The target is a STAS/SEC14 domain-containing protein from an Anaerolineales bacterium.

Target sequence: MNQTTANNKSSQVFYNDNGYVEMRFDGIISTSELRRLLYEMNQLVDVHGPTGVLLDGRNGRLNHDAGTLMALSETVITSQLTHMVVLTHISANRRDVIVKNPKGIVPQISALTLAVPLVYMANEDEARRWAASSSQRHNSQS

Starting minibinder: MTDEDLDRILDEVDRIVEENAEAFIALLRRARGREPSPEEARVALSGLLASFRIGAVLNEAERRRQ

A model of the two together, with the target as the first chain:
Amino acid sequence: MNQTTANNKSSQVFYNDNGYVEMRFDGIISTSELRRLLYEMNQLVDVHGPTGVLLDGRNGRLNHDAGTLMALSETVITSQLTHMVVLTHISANRRDVIVKNPKGIVPQISALTLAVPLVYMANEDEARRWAASSSQRHNSQS
Amino acid sequence: MTDEDLDRILDEVDRIVEENAEAFIALLRRARGREPSPEEARVALSGLLASFRIGAVLNEAERRRQ
Repeated sequence: MNQTTANNKSSQVFYNDNGYVEMRFDGIISTSELRRLLYEMNQLVDVHGPTGVLLDGRNGRLNHDAGTLMALSETVITSQLTHMVVLTHISANRRDVIVKNPKGIVPQISALTLAVPLVYMANEDEARRWAASSSQRHNSQS
Repeated sequence: MTDEDLDRILDEVDRIVEENAEAFIALLRRARGREPSPEEARVALSGLLASFRIGAVLNEAERRRQ
């Protein structure tokens, strides 16, 4: 049912049959559209209980501005989602990004300090398995 | 993507996070129902910065692929 609410919209948010919320971004996502998509995600997480989220960003782009930063931050801090995997064309092994520009950032703690495990994956099957794992993928006893 | 492009993207992200650090701390305060300690604030901001940097670089790489 939530899948049909996307109608002719390019970007979608729905509860996947494998037990997680799936977001598919398409095109350039404005801040207002991002807030709408994140609201829909939170509604689904509330209805189905704490669950993982797959964000399929392979066909979408966010403007990396203050509005986008705050929308994402507010959602991750306040949502009941348990973990998130972002499906991209580039693997989660992003040491190159951090090492090549070591401006004093502490890269290895980002997902933990936001209280929500977050990974980037390029392999769709692996990403879907990660999203579908119980809320216990790397916090299996919580 | 060149090293120069990467530096430009990361500098822009760092500026945005720095300019919005107080708003982010206010979000933490509301979510936790208390004032975060200076250490909690620094750790959370570092995590936010790292996450946003990775997202921005991946987003730009995708833009260039398309």

Every structure here is a prediction, and every verdict on binding is computed from those structures rather than measured.

## Trial 1: D3E and L6R

For the D3E and L6R variant, the interface is predicted to bind no differently, so the starting design remains the parent. Neither position, early in the binder's first helix, has a steady contact beforehand. Now Glu3 grazes the target's Lys100 and Arg6 its Asp96. The binder resettles and adds contacts through its Ser51 and Phe52. The new charges are complementary, but such glancing encounters seem to count for little.

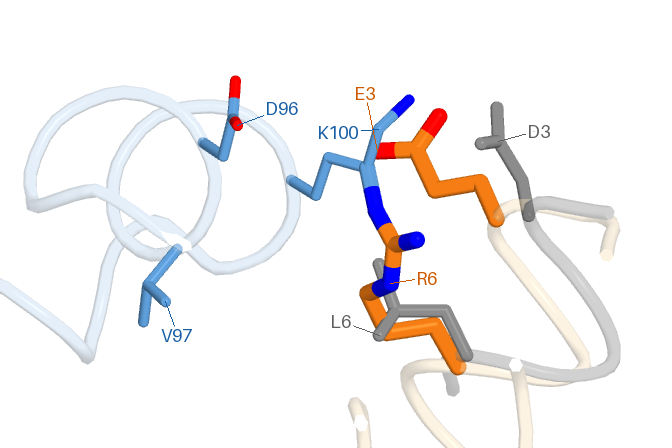
D3E and L6R near target Asp96, Val97 and Lys100, with old side chains gray, new ones orange and target residues blue. Only one of the repeated predictions is pictured each time, with dashes for its possible hydrogen bonds; a bond that most other predictions lack is treated as absent in the text.

## Trial 2: L10V

With L10V, the model gives essentially unaltered binding, and the parent stays. Neither leucine nor the smaller valine holds a steady contact from this part of the first helix, which probably explains the indifference, even though the binder moves.

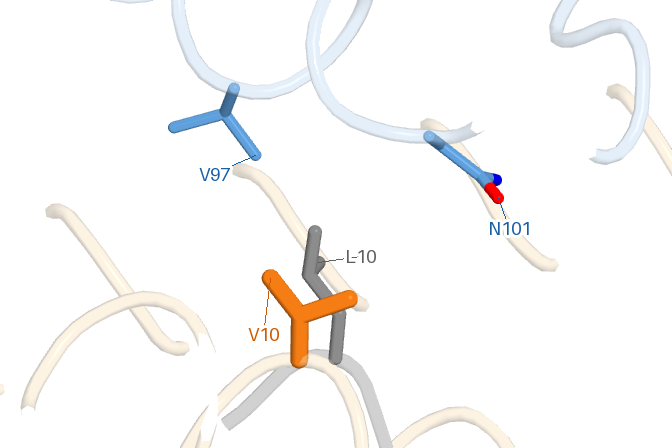
L10V beside target Val97 and Asn101.

## Trial 3: A61L and E62Q

The binder carrying A61L and E62Q is favored in the prediction and becomes the parent. Both swaps lie late in the second helix. Leu61, like the alanine before it, meets the target's Ile90, but offers more hydrophobic surface. Glu62 rests against the target's Arg61, whereas Gln62, with the binder repositioned, hydrogen-bonds to the backbone of target Gly57, Arg58 and Gly60. An amide can donate hydrogen bonds where a carboxylate cannot, which may suit this loop, though either swap could supply the gain.

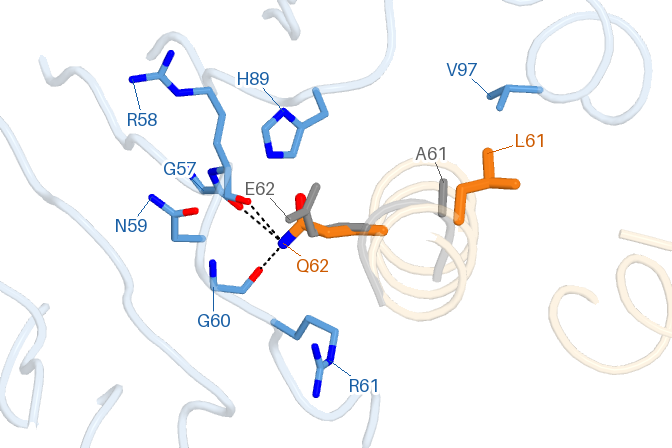
A61L and E62Q with target Gly57, Arg58, Gly60, Arg61 and His89.

## Trial 4: F52H and L61F

Following F52H and L61F, the complex shows impaired predicted binding, and we keep the parent. There, Phe52 lies against the target's His64 and Leu69, and Leu61 against its Ile90. The variant cannot be placed reliably, so we have no new contacts to read. Histidine may be too polar for its patch, or phenylalanine too bulky.

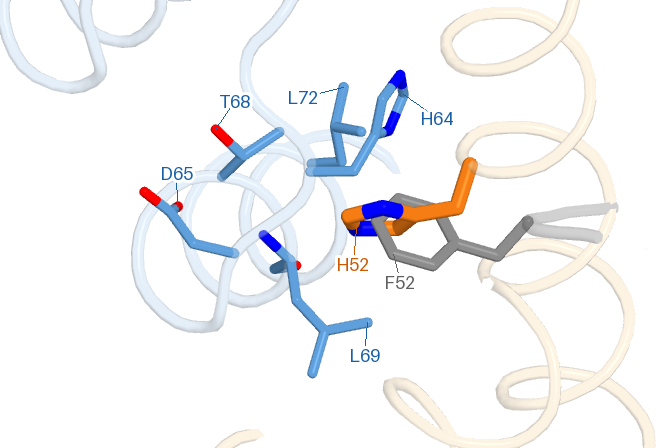
F52H among target His64, Thr68, Leu69 and Leu72.

## Trial 5: I16V and N20S

The I16V and N20S variant is predicted to bind better, and both swaps go forward. In the first helix, Val16 keeps isoleucine's contacts with target Asp65 and Ala66 and adds Leu69. Ser20, like asparagine, only skims the target's Ala66, Leu69 and Met70. The binder's Leu27 trades target Met70 for Ile77. Perhaps smaller side chains let the helices fit together more comfortably.

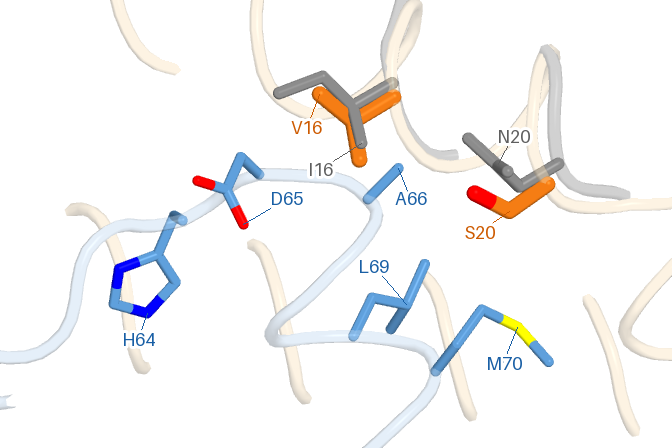
I16V and N20S facing target Asp65, Ala66, Leu69 and Met70.

## Trial 6: S20N and A23P

For S20N with A23P, the model reports impaired binding, so the parent stands. The restored Asn20 now presses against target Leu69 and Met70, and Pro23 keeps alanine's contact with Met70. There is even a new salt bridge from binder Asp11 to target Lys103. These contacts don't explain the loss. Proline tends to disrupt a helix, but undoing the serine swap could matter too.

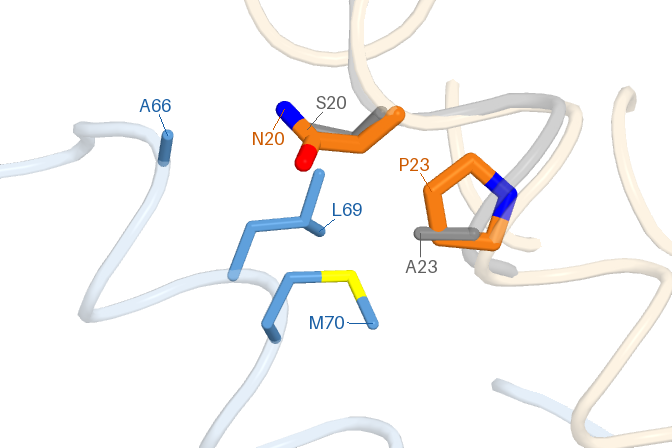
S20N and A23P opposite target Ala66, Leu69 and Met70.

## Trial 7: L58I

With L58I, predicted association is favored over the parent, and we carry it forward. Leucine at this second-helix position touches the target's Tyr120; isoleucine also reaches its Thr88 and Ala92. This lone swap earns the credit, despite hydrogen bonds lost from the binder's Ser51 and Gln62. The side chains are isomers, so branching nearer the backbone probably gives the better fit.

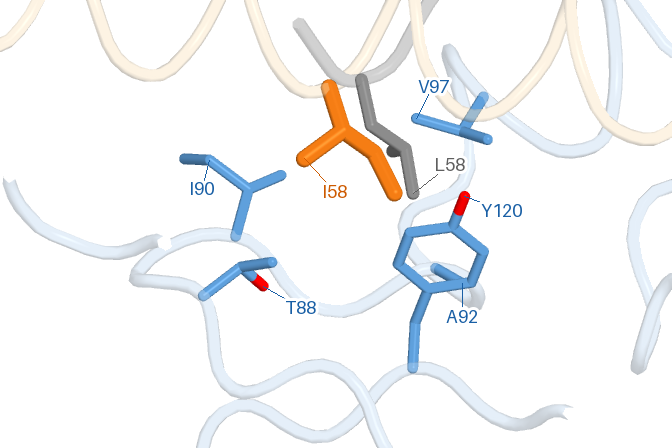
L58I among target Thr88, Ile90, Ala92, Val97 and Tyr120.

## Trial 8: F24Y and I54R

Following F24Y and I54R, the modelled complex shows improved binding, giving us a new parent. In the first helix, Tyr24 keeps phenylalanine's contact with target Ser73 and adds Ile77. In the second, Arg54 stays against target Tyr120 but gives up isoleucine's contact with Asn101. Next door, the binder's Arg53 gains a hydrogen bond to the backbone of target Lys100. Arginine's long, flat-tipped side chain can suit an aromatic neighbor, but we cannot divide the credit.

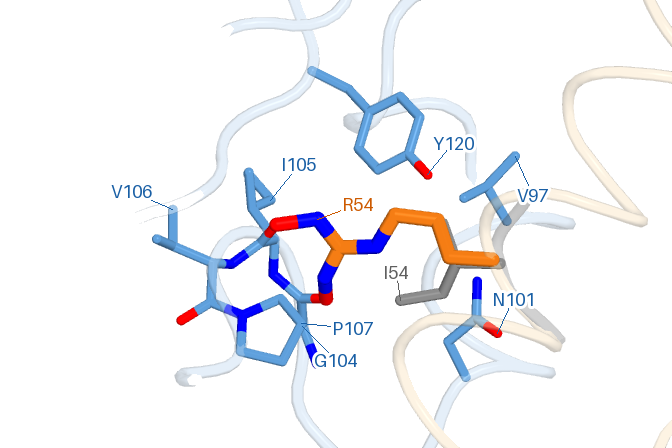
I54R near target Val97, Asn101 and Tyr120.

## Trial 9: R32E and I58F

The R32E and I58F variant is expected to bind worse and is set aside. Arg32, in the first helix, brushes target Leu112, while glutamate finds no steady partner. Phe58 keeps the target's Ile90 and Tyr120 but loses Thr88 and Val97, both touched by isoleucine in the current parent. The binder shifts, and its Arg53 hydrogen bond disappears. A rigid ring may fit poorly here, although the charge reversal could contribute.

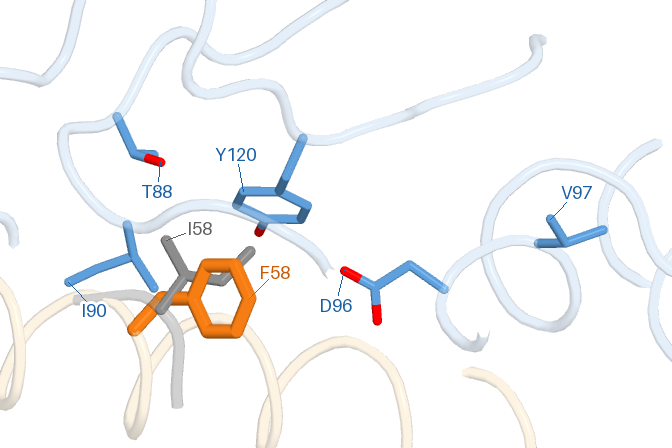
I58F with target Thr88, Ile90, Val97 and Tyr120.

## Trial 10: V43A and Q62M

Given V43A and Q62M, the model returns impaired binding, and the parent stays. In the second helix, Val43 has no steady contact, and alanine only grazes target Gln108 and Thr113. The clearer change is at 62, where the parent's glutamine now hydrogen-bonds to the backbone of target Gly57 and His89. Methionine lies against the target's Arg58, Thr88 and Ile90 but cannot replace those bonds, a likely reason for the drop.

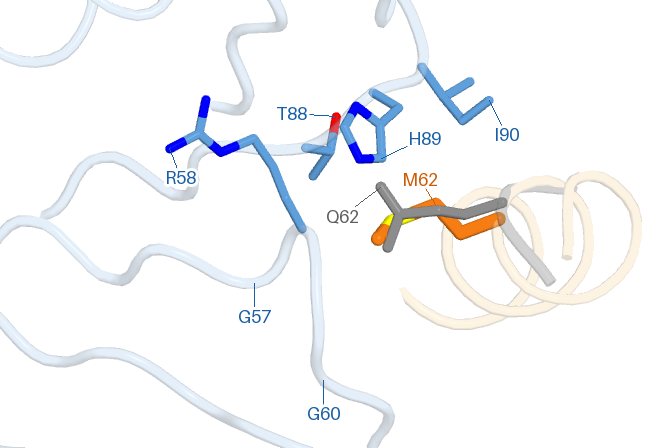
Q62M beside target Gly57, Arg58, Thr88, His89 and Ile90.

## Trial 11: E12D and L28F

The binder carrying E12D and L28F is strongly disfavored in the prediction, so neither swap survives. Position 12 has no steady contact either way. Further along the first helix, Leu28 sits against target Ile77, whereas phenylalanine barely reaches Ile77 and Leu114. The binder moves, and its distant Arg65 loses target His89. The ring may be unseating the helix, though aspartate is also a poorer helix former than glutamate.

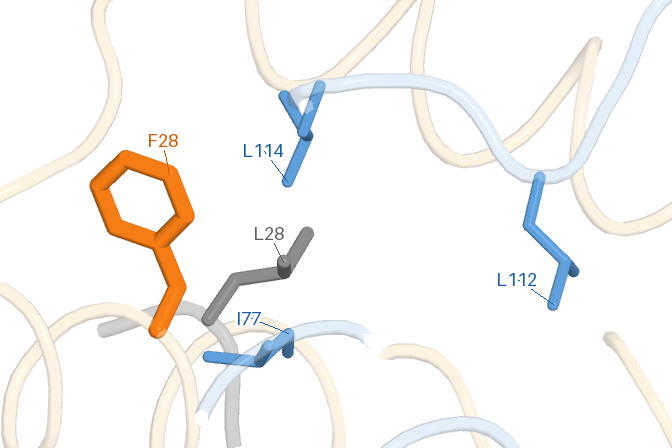
L28F near target Ile77, Leu112 and Leu114.

## Trial 12: G47E and F52W

Following G47E and F52W, the complex shows improved computed binding, and this becomes the parent. Both sit in the second helix. Trp52 keeps phenylalanine's contacts with target His64 and Leu69 and extends to Thr68 and Leu72, suggesting that this largely hydrophobic patch welcomes a broader ring. Where Gly47 has no steady contact, glutamate skims the target's loop around Gln108 and Ser110. It might also help by steadying the binder's helix.

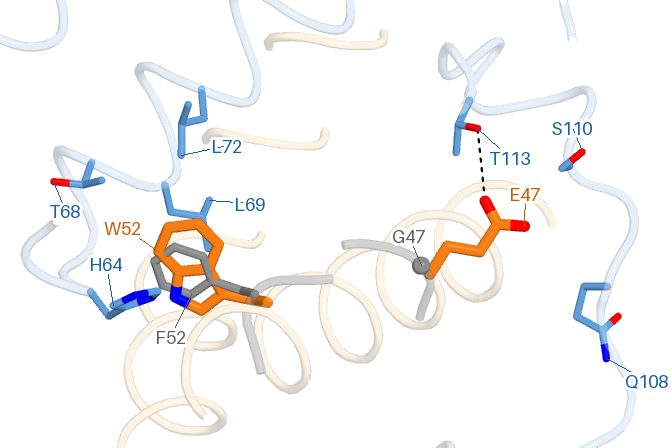
G47E and F52W with target His64, Thr68, Leu69, Leu72, Gln108 and Ser110.

## Trial 13: I58M and L61W

For the I58M and L61W variant, the interface is predicted to bind far worse, and we keep the parent. Met58 retains target Tyr120 and picks up Ala92, but loses isoleucine's hold on Thr88, Ile90 and Val97. Trp61 touches only the target's Ile90, where leucine also reaches Arg94 and Asp96. The binder's Arg53 hydrogen bond goes too, while its Glu47 gains one to target Ser110. This region seems to prefer compact, branched side chains.

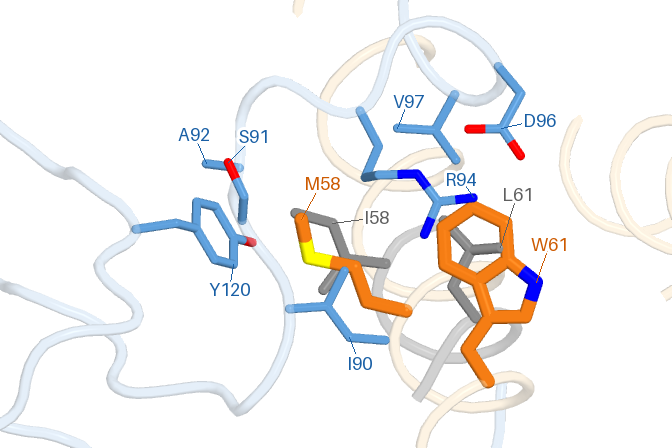
I58M and L61W among target Ile90, Ala92, Arg94, Asp96, Val97 and Tyr120.

## Trial 14: E19K and L49Q

With E19K and L49Q, modelled binding is about the same, and the parent remains. In the first helix, Lys19 has a lighter touch on target Ala66 than glutamate. In the second, Gln49 loses leucine's contact with target Pro102, while the binder's Glu47 gains Val106. The surrendered contacts appear dispensable.

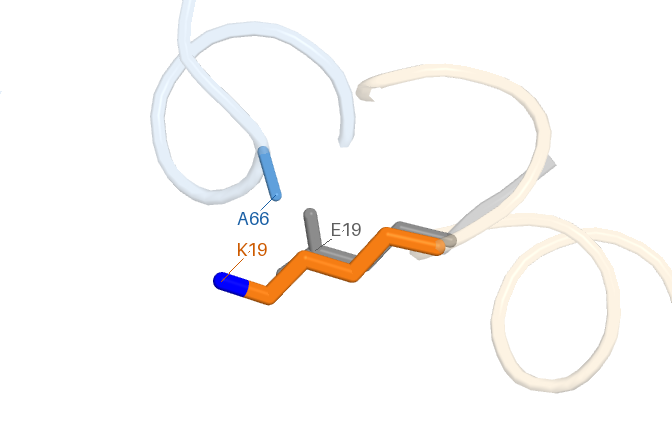
E19K next to target Ala66.

## Trial 15: Y24F and N59S

Predicted association for Y24F with N59S is on par with the parent, which we retain. Phe24 keeps tyrosine's contacts with target Ser73 and Ile77 and adds Leu114. In the second helix, Ser59 loses asparagine's hydrogen bond to the backbone of target Leu62 and only brushes Arg61 and His64. Neither that bond nor the tyrosine hydroxyl looks essential, though a new bond from binder Glu47 to the backbone of target Ser110 may compensate.

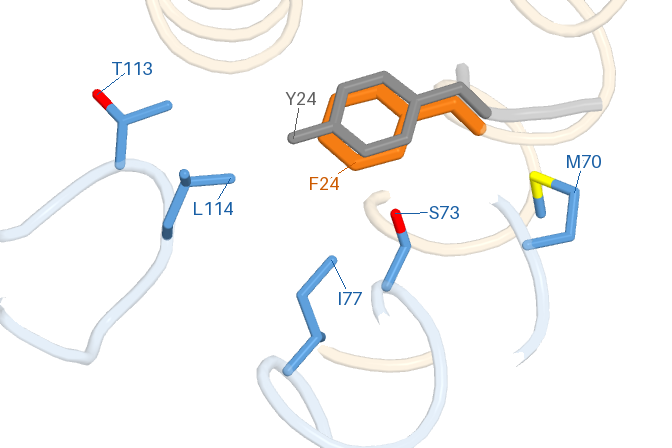
Y24F with target Ser73, Ile77 and Leu114.

## Trial 16: V16Y and A50K

Following V16Y and A50K, the complex shows greatly impaired predicted binding, and both swaps are dropped. Tyr16 hydrogen-bonds to the backbone of target His64 and keeps Asp65, but loses valine's contact with Ala66. In the second helix, Ala50 grazes target Asn101, while lysine has no steady partner. The binder shifts, its Leu27 and Glu40 losing target Met70 and Leu112. Plausibly tyrosine is too large here, although lysine may share the blame.

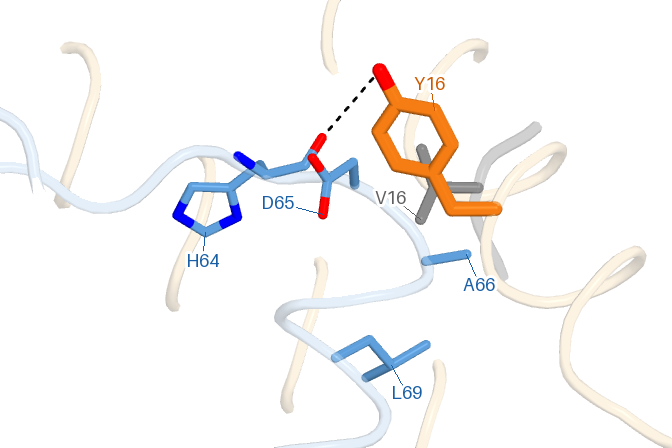
V16Y facing target His64, Asp65, Ala66 and Leu69.

## What this target wants

The best design comes from trial 12 and carries I16V, N20S, F24Y, G47E, F52W, I54R, L58I, A61L and E62Q. It is predicted to bind far better than the start, with a confidently modelled interface.

Final minibinder: MTDEDLDRILDEVDRVVEESAEAYIALLRRARGREPSPEEARVALSELLASWRRGAVINELQRRRQ

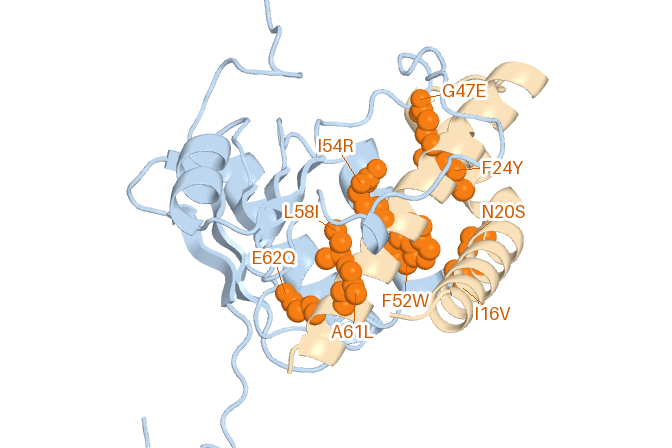
The final complex, with the target pale blue, the binder pale orange and side chains that differ from the start as orange spheres.

Along the binder's first helix, the predictions favor small residues at 16, 20 and 23, facing the target from Asp65 to Met70. An aromatic ring at 24 and leucines at 27 and 28 then cover the surface around target Ser73 and Ile77.

On the second helix, they favor tryptophan at 52 against target His64, Thr68, Leu69 and Leu72, with arginine at 54 beside Tyr120. Branched aliphatic side chains suit 58 and 61, around target Ile90, and glutamine at 62 supplies hydrogen bonds to the target's loop backbone. Isoleucine at 58 is the only gain traced to a single swap.

The predictions argue against large rings at 16, 28, 58 and 61, methionine at 58 or 62, histidine at 52 and proline at 23, though each was tested alongside another swap. Above all, they seem to favor side chains that fit without costing the binder its hold elsewhere, since an extra hydrogen bond or salt bridge is no guarantee of improvement.